# Editing a helical minibinder against a Streptomyces barstar domain protein

The target is a barstar (barnase inhibitor) domain-containing protein from Streptomyces, and this sequence may represent one domain of it: MTGPTPTPPPGPGRYTATLRLDGVRDKAGFLDRCAQDLGLPAWFGQNWDALADCLRDLSWWGRPEEGFVLRVHGWEAFRTAAPEAAATAAEVFAEATGHWADRGTPLTVRYE

The starting binder has 65 residues and two helices: QLIKLYLEESEDYEQYMIQYKKYKKLVKENGNKETKKGLIYVEKKYKKHKKRLDELDKLEREKAQ

Here is the predicted structure of the unmutated complex.
Amino acid sequence: MTGPTPTPPPGPGRYTATLRLDGVRDKAGFLDRCAQDLGLPAWFGQNWDALADCLRDLSWWGRPEEGFVLRVHGWEAFRTAAPEAAATAAEVFAEATGHWADRGTPLTVRYE
Amino acid sequence: QLIKLYLEESEDYEQYMIQYKKYKKLVKENGNKETKKGLIYVEKKYKKHKKRLDELDKLEREKAQ
């Protein structure tokens, strides 16, 4: 399903979020940007465990028929700046992807 | 190493403890639905991580013998 624009947006029933990592150089910055860009709940605890919980929930994104897409913009610069945090983030994203695959509503993470 | 795992787990525990104290206060002052949901979540995580810390501390004592 396309919108009225000449560039086709994702079809209805798919939710797309973008995590902007420009200038993010450590774990604290990464988690803060996640809270901002992903609309995490006010009680988000600013740690990996809480991020994993939020990514298994996603109720505030709705329940799109075709699933979720998370675009991670600026990934390689972040990996270079904070390789340990990036490795943990990738693990958290992978676990979330597996969780949603089991539920029949895919979560696709695209590293850009 | 066990000490490194303990320190990492302790960081999460401290964050949940701070949030737990915050949400207990917020519920006392204004116990709306969203604030009460936050308290329930944070209390659960705080207790879970305390249990994990207690288990790691026990393992460290046993290995130090």

The site on the target combines a loop, A42 to N47, with helical residues including K27, W48, D49, A50, D53, R56 and E95. It offers backbone groups, aromatic surface and both kinds of charge.

All structures and binding changes here are computed predictions, not measurements. Each round edits the best design so far, called the reference, and is judged against it. The first reference is the starting binder, which cannot be placed reliably on the target.

## Round 1: Y16H

Replacing Y16 in the binder's first helix with histidine is predicted to be deleterious. The ring becomes smaller and more polar, but neither version docks convincingly, so contacts cannot explain the loss.

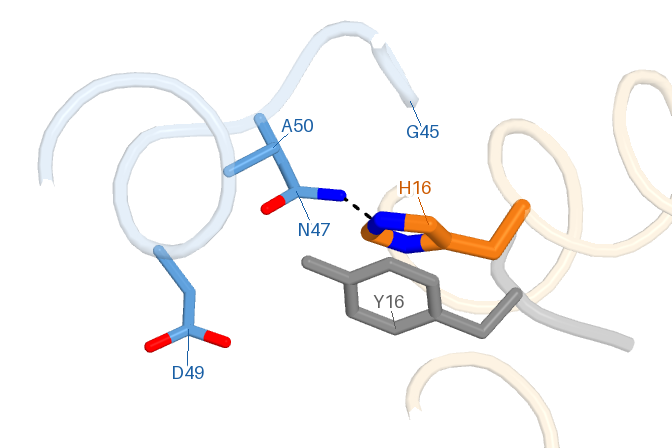
Y16H, with the old side chain gray, the new one orange, and target G45, N47, D49 and A50 blue. Only one of the repeated predictions is pictured each time, with dashes for its possible hydrogen bonds; some don't hold up in repeat predictions, and the text doesn't count them.

## Round 2: Y16N

Asparagine at the same position is also predicted to be deleterious. It trades the ring for a short amide, and the binder's placement remains too uncertain to interpret.

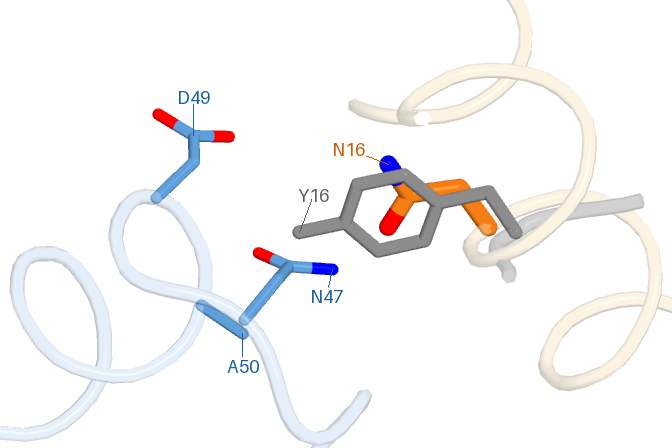
Y16N with target N47, D49 and A50.

## Round 3: Q15S and T35N

Q15S in the first helix and T35N in the second are together predicted to be neutral. Both positions stay polar and uncharged, no dependable binding mode emerges, and the pair is not kept.

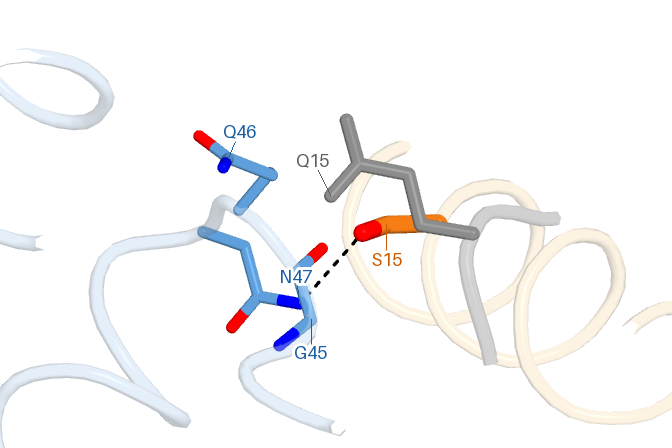
Q15S with target G45, Q46 and N47.

## Round 4: Y41E and H49Y

Pairing Y41E with H49Y is predicted to be deleterious. The binder's second helix exchanges a tyrosine for an acid and gains another tyrosine two turns along. Without a trustworthy complex, the cause stays open.

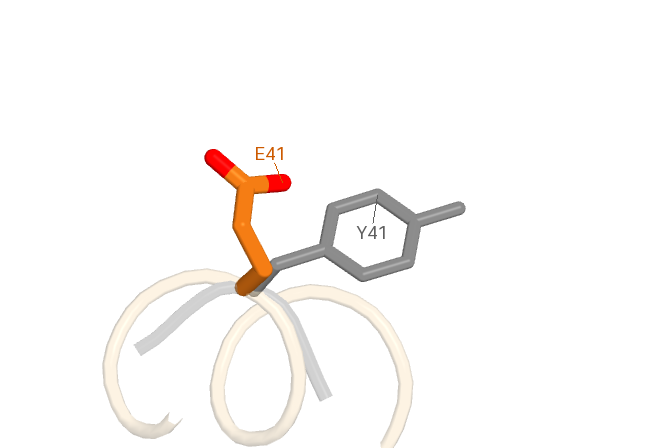
Y41E, with the old binder overlaid on the new pose and no target residue near enough to draw.

## Round 5: Q15M, E34H and Y41N

The combination of Q15M, E34H and Y41N, spanning both helices, is predicted to be deleterious. It adds a hydrophobic side chain and removes an acid and a tyrosine, but the docking is still unresolved.

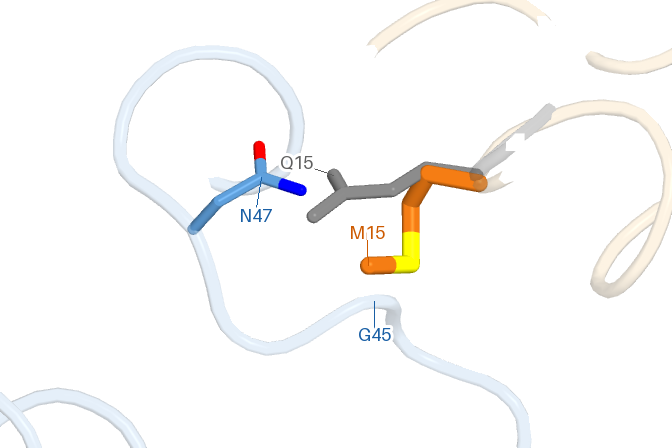
Q15M with target G45 and N47, the old binder overlaid on the new pose.

## Round 6: Y16D and Y23K

Y16D and Y23K put charges in place of two first-helix tyrosines, which is predicted to be deleterious. Again there are no reliable contacts to consult, and the starting binder remains the reference.

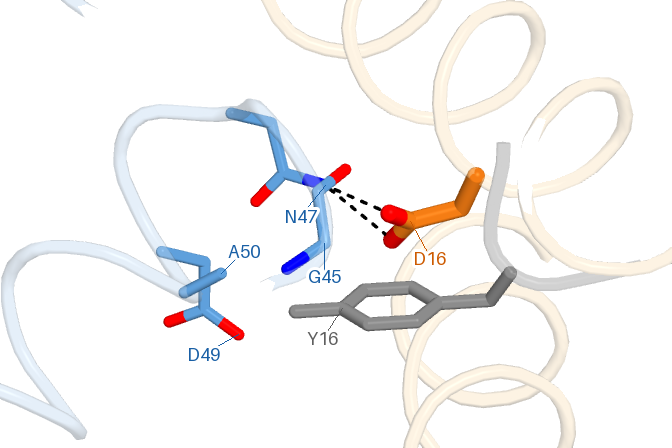
Y16D with target G45, N47, D49 and A50.

## Round 7: E8R, Y16H and V42H

Together, E8R, Y16H and V42H are predicted to be beneficial, and all three enter the reference. The binder now takes a defined position. From its first helix, H16 hydrogen bonds to target D49 and R8 grazes target E91. From its second, H42 hydrogen bonds to the backbone of target W43, which a valine side chain cannot do.

Y16H alone is unfavorable in round 1, so its effect may depend on its partners, or they may outweigh its cost.

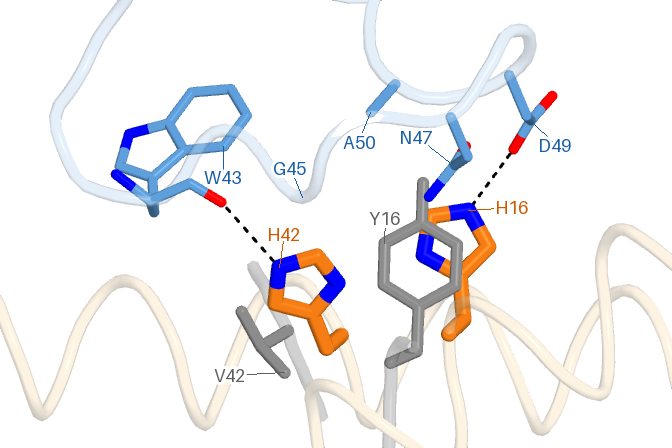
Y16H and V42H with target W43, G45, N47, D49 and A50.

## Round 8: K37L and Y41N

The second-helix replacements K37L and Y41N are predicted to be strongly deleterious. In the reference, Y41 rests against target W43 and D53 and hydrogen bonds to D53, while K37 only brushes W43. The variant loses its defined placement altogether.

Y41N is the likelier cause, since asparagine has neither tyrosine's ring nor its reach, though the pair is not separated.

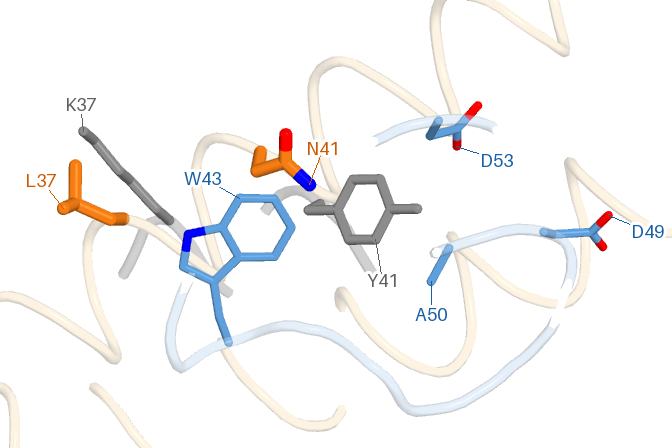
Y41N and K37L with target W43, D49, A50 and D53.

## Round 9: Q15S and Q19D

Shortening two first-helix glutamines through Q15S and Q19D is predicted to be strongly beneficial, and both are carried forward. S15 keeps its predecessor's contact with target N47. D19 still lies against target G45 but adds a hydrogen bond to N47, and binder H16 settles against target A50.

Aspartate is a good acceptor for an asparagine amide, and shorter side chains may let the helix sit closer to the loop. Either replacement could contribute.

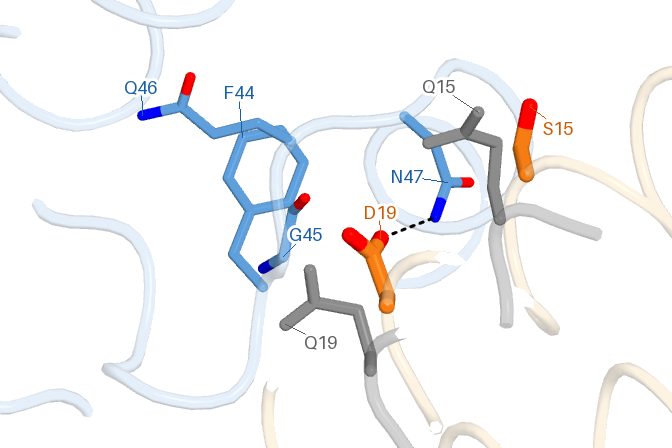
Q19D and Q15S with target F44, G45, Q46 and N47.

## Round 10: D19L and H42N

D19L with H42N is predicted to be strongly deleterious. N42 preserves the bond to the target's W43 backbone, but L19 cannot bond to target N47 and only skims the loop.

The binder shifts: its D12 moves from target D49 to N47, and its S15 leaves N47. New hydrogen bonds from binder H16 and E34 apparently do not compensate. Losing the polar anchor at position 19 is a plausible cause.

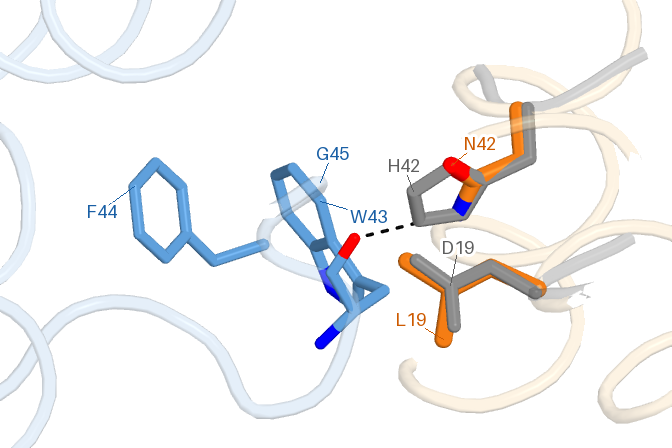
D19L and H42N with target W43, F44 and G45, the old binder overlaid on the new pose.

## Round 11: T35Y

T35Y, in the second helix, is predicted to be beneficial and joins the reference. Neither side chain makes a lasting contact with the target, so the interface offers no direct explanation. An effect on the binder's own packing is possible but speculative.

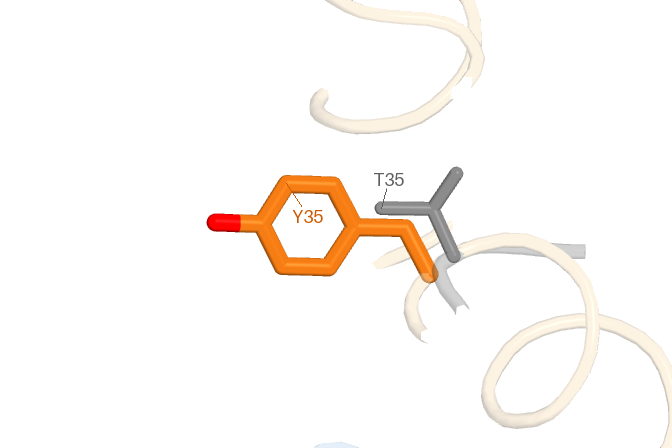
T35Y, with no target residue near enough to draw.

## Round 12: E34V

The neighboring replacement E34V is predicted to be strongly deleterious. Valine touches target A42 just as glutamate does, and the losses appear elsewhere. Binder Y23 gives up its packing and backbone hydrogen bond at target G45, and binder K37 comes off target W43.

Valine is beta-branched and less suited to helices, so it may disturb how this end of the binder meets the loop.

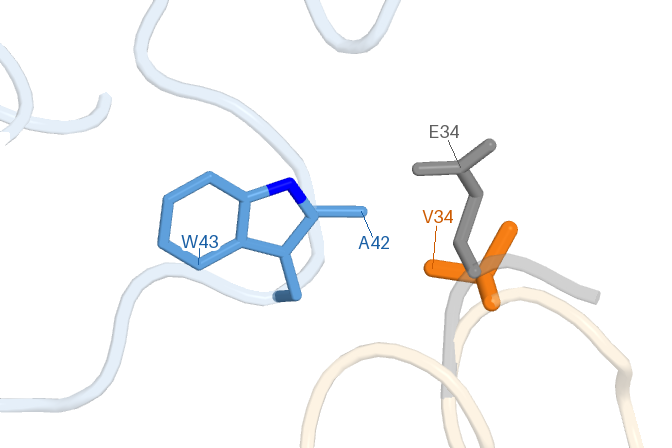
E34V with target A42 and W43.

## Round 13: D19Q and Y23N

Combining D19Q and Y23N in the first helix is predicted to be strongly deleterious. Q19 stays against target G45 but lacks aspartate's hydrogen bonds to target N47 and the Q46 backbone. Binder Y23 covers target W43 and G45 and bonds to the A42 and G45 backbone, whereas N23 hardly reaches W43.

Binder S15 gains a bond to target N47, but binder H16, E34 and H42 all lose contacts. Both replacements probably loosen the hold on the loop.

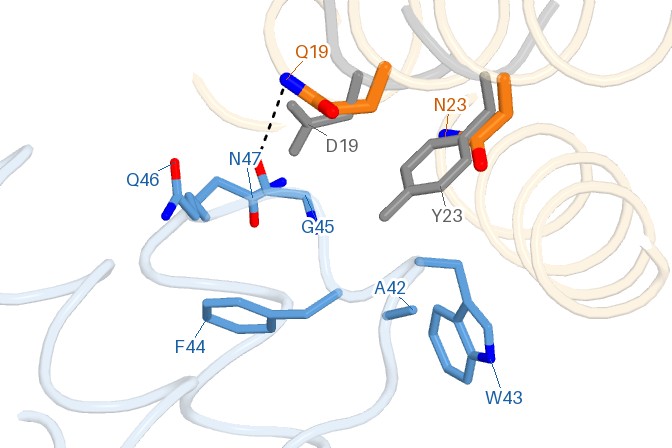
D19Q and Y23N with target residues A42 through N47.

## Round 14: A64S

Near the binder's C terminus, A64S is predicted to be neutral and is not retained. Neither residue engages the target consistently. Binder H16 picks up a hydrogen bond to target N47, a reminder that an extra modelled bond need not improve a design.

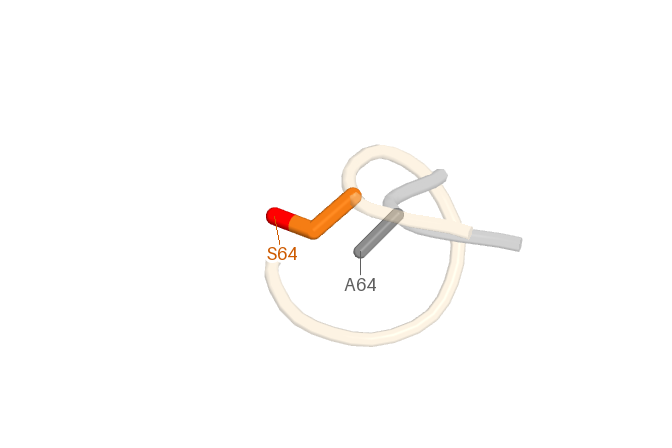
A64S, with no target residue within drawing distance.

## Round 15: E9T and E11R

The first-helix pair E9T and E11R is predicted to be beneficial and is adopted. Position 9 has no persistent target contact before or after. Position 11 trades a salt bridge with target K27 for packing against target W48, and binder H16 gains the bond to target N47.

Arginine's long chain and flat, charged tip suit a tryptophan surface. Removing two acids may also help near the target's carboxylates, so the credit cannot be assigned to one replacement.

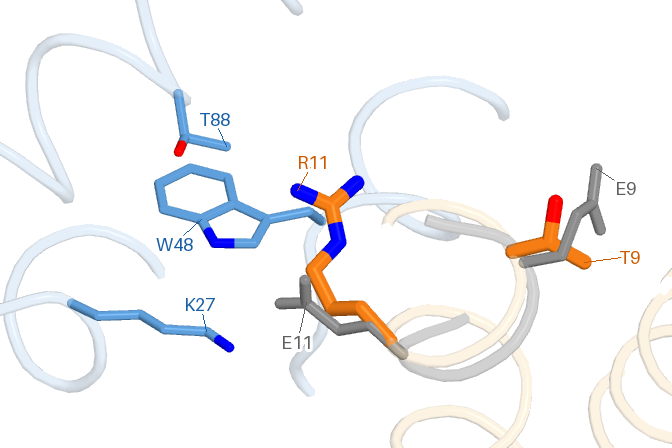
E11R and E9T with target K27, W48 and T88.

## Round 16: R8G and D12N

R8G with D12N is predicted to be deleterious. N12 keeps contact with target D49 while removing a close approach of two negative charges, which looks helpful. However, G8 loses arginine's salt bridge to target E95, and glycine tends to destabilize helices. Those costs may mask any benefit at position 12.

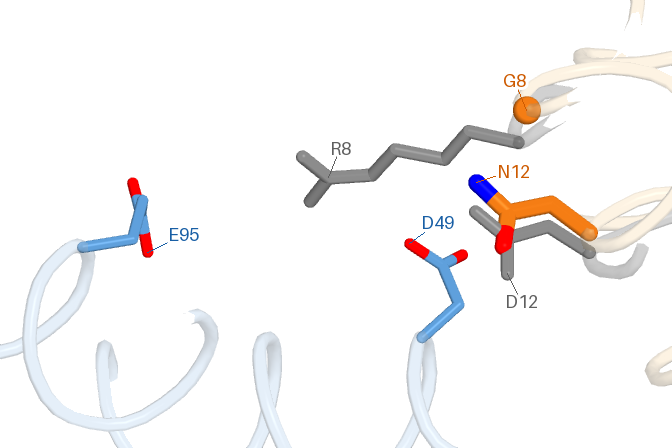
D12N and R8G with target D49 and E95.

## Round 17: D19Y

On its own, D19Y is predicted to be strongly deleterious. Tyrosine retains the packing against target G45 and Q46 and the Q46 backbone bond, but loses the bond to N47. Binder S15 gains a bond to target N47, yet binder H16 loses its N47 bond and A50 contact, and binder Y23 its bond to target G45.

This isolates position 19 and agrees with the leucine and glutamine variants: the spot seems to need a compact acceptor for target N47.

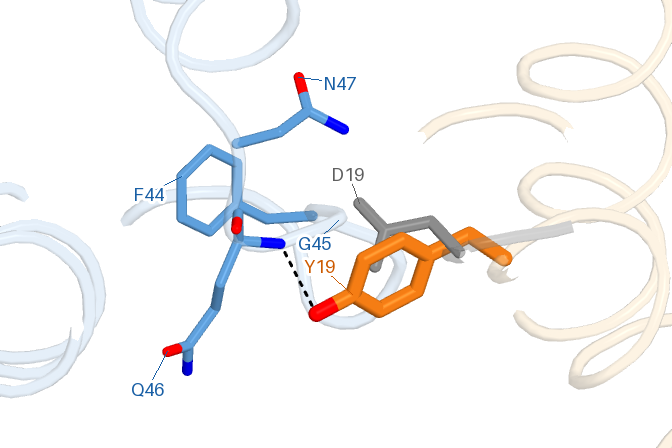
D19Y with target F44, G45, Q46 and N47.

## Round 18: E34Y and H49N

In the second helix, E34Y plus H49N is predicted to be strongly deleterious. Binder N49 maintains histidine's hydrogen bond to target D49, while Y34 leaves target A42 and makes only glancing contact with W43. Given the E34V result, position 34 is the stronger suspect, although H49N may contribute.

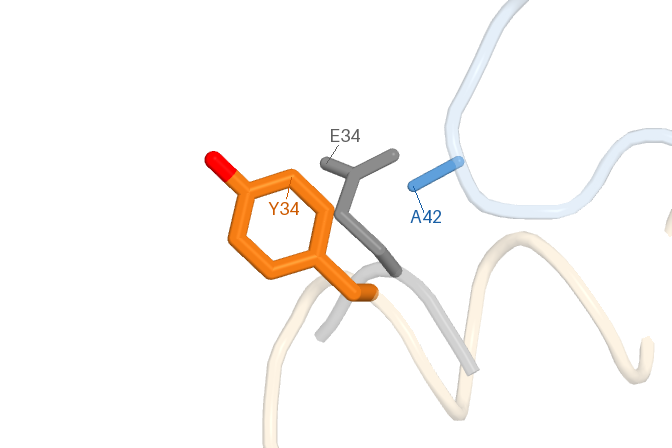
E34Y with target A42.

## What this target wants from a binder

The best design comes from round 15 and carries E8R, E9T, E11R, Q15S, Y16H, Q19D, T35Y and V42H. Its interface is confidently modelled, and its predicted binding is far better than that of the starting binder.

Its sequence is: QLIKLYLRTSRDYESHMIDYKKYKKLVKENGNKEYKKGLIYHEKKYKKHKKRLDELDKLEREKAQ

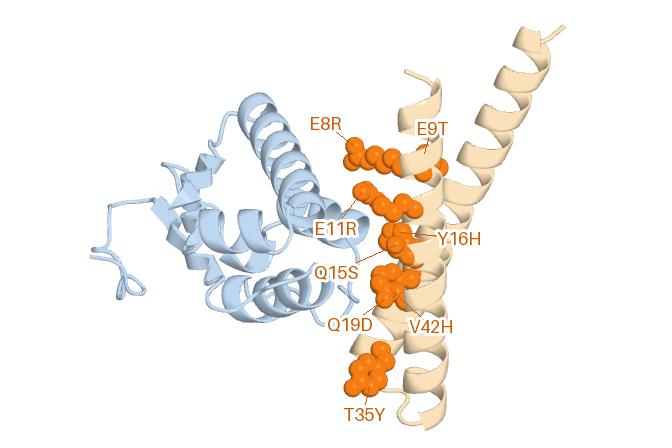
The final complex, with the target pale blue, the binder pale orange, and side chains that differ from the start as orange spheres.

The predictions favor a close, polar fit to the target's A42 to N47 loop. The clearest preference is aspartate at binder position 19, accompanied in the best design by a small S15. Binder Y23 and H42 supply rings that hydrogen bond to the loop backbone, while binder E34 and K37 lie against target A42 and W43.

Around target D49 and D53, the favored design presents hydrogen-bonding rings at H16, Y41 and H49, plus a positive K45 that bridges both acids. Binder R8 and R11 extend the interface to target E95 and W48, respectively. Support for these residues comes from grouped replacements or modelled contacts alone. Tyrosine at binder position 35 is also favored, without a clear structural reason.

The predictions argue against larger or hydrophobic residues at binder position 19, and against valine and probably tyrosine at 34. They also disfavor combinations that put glycine at 8 or strip the tyrosines from 23 or 41.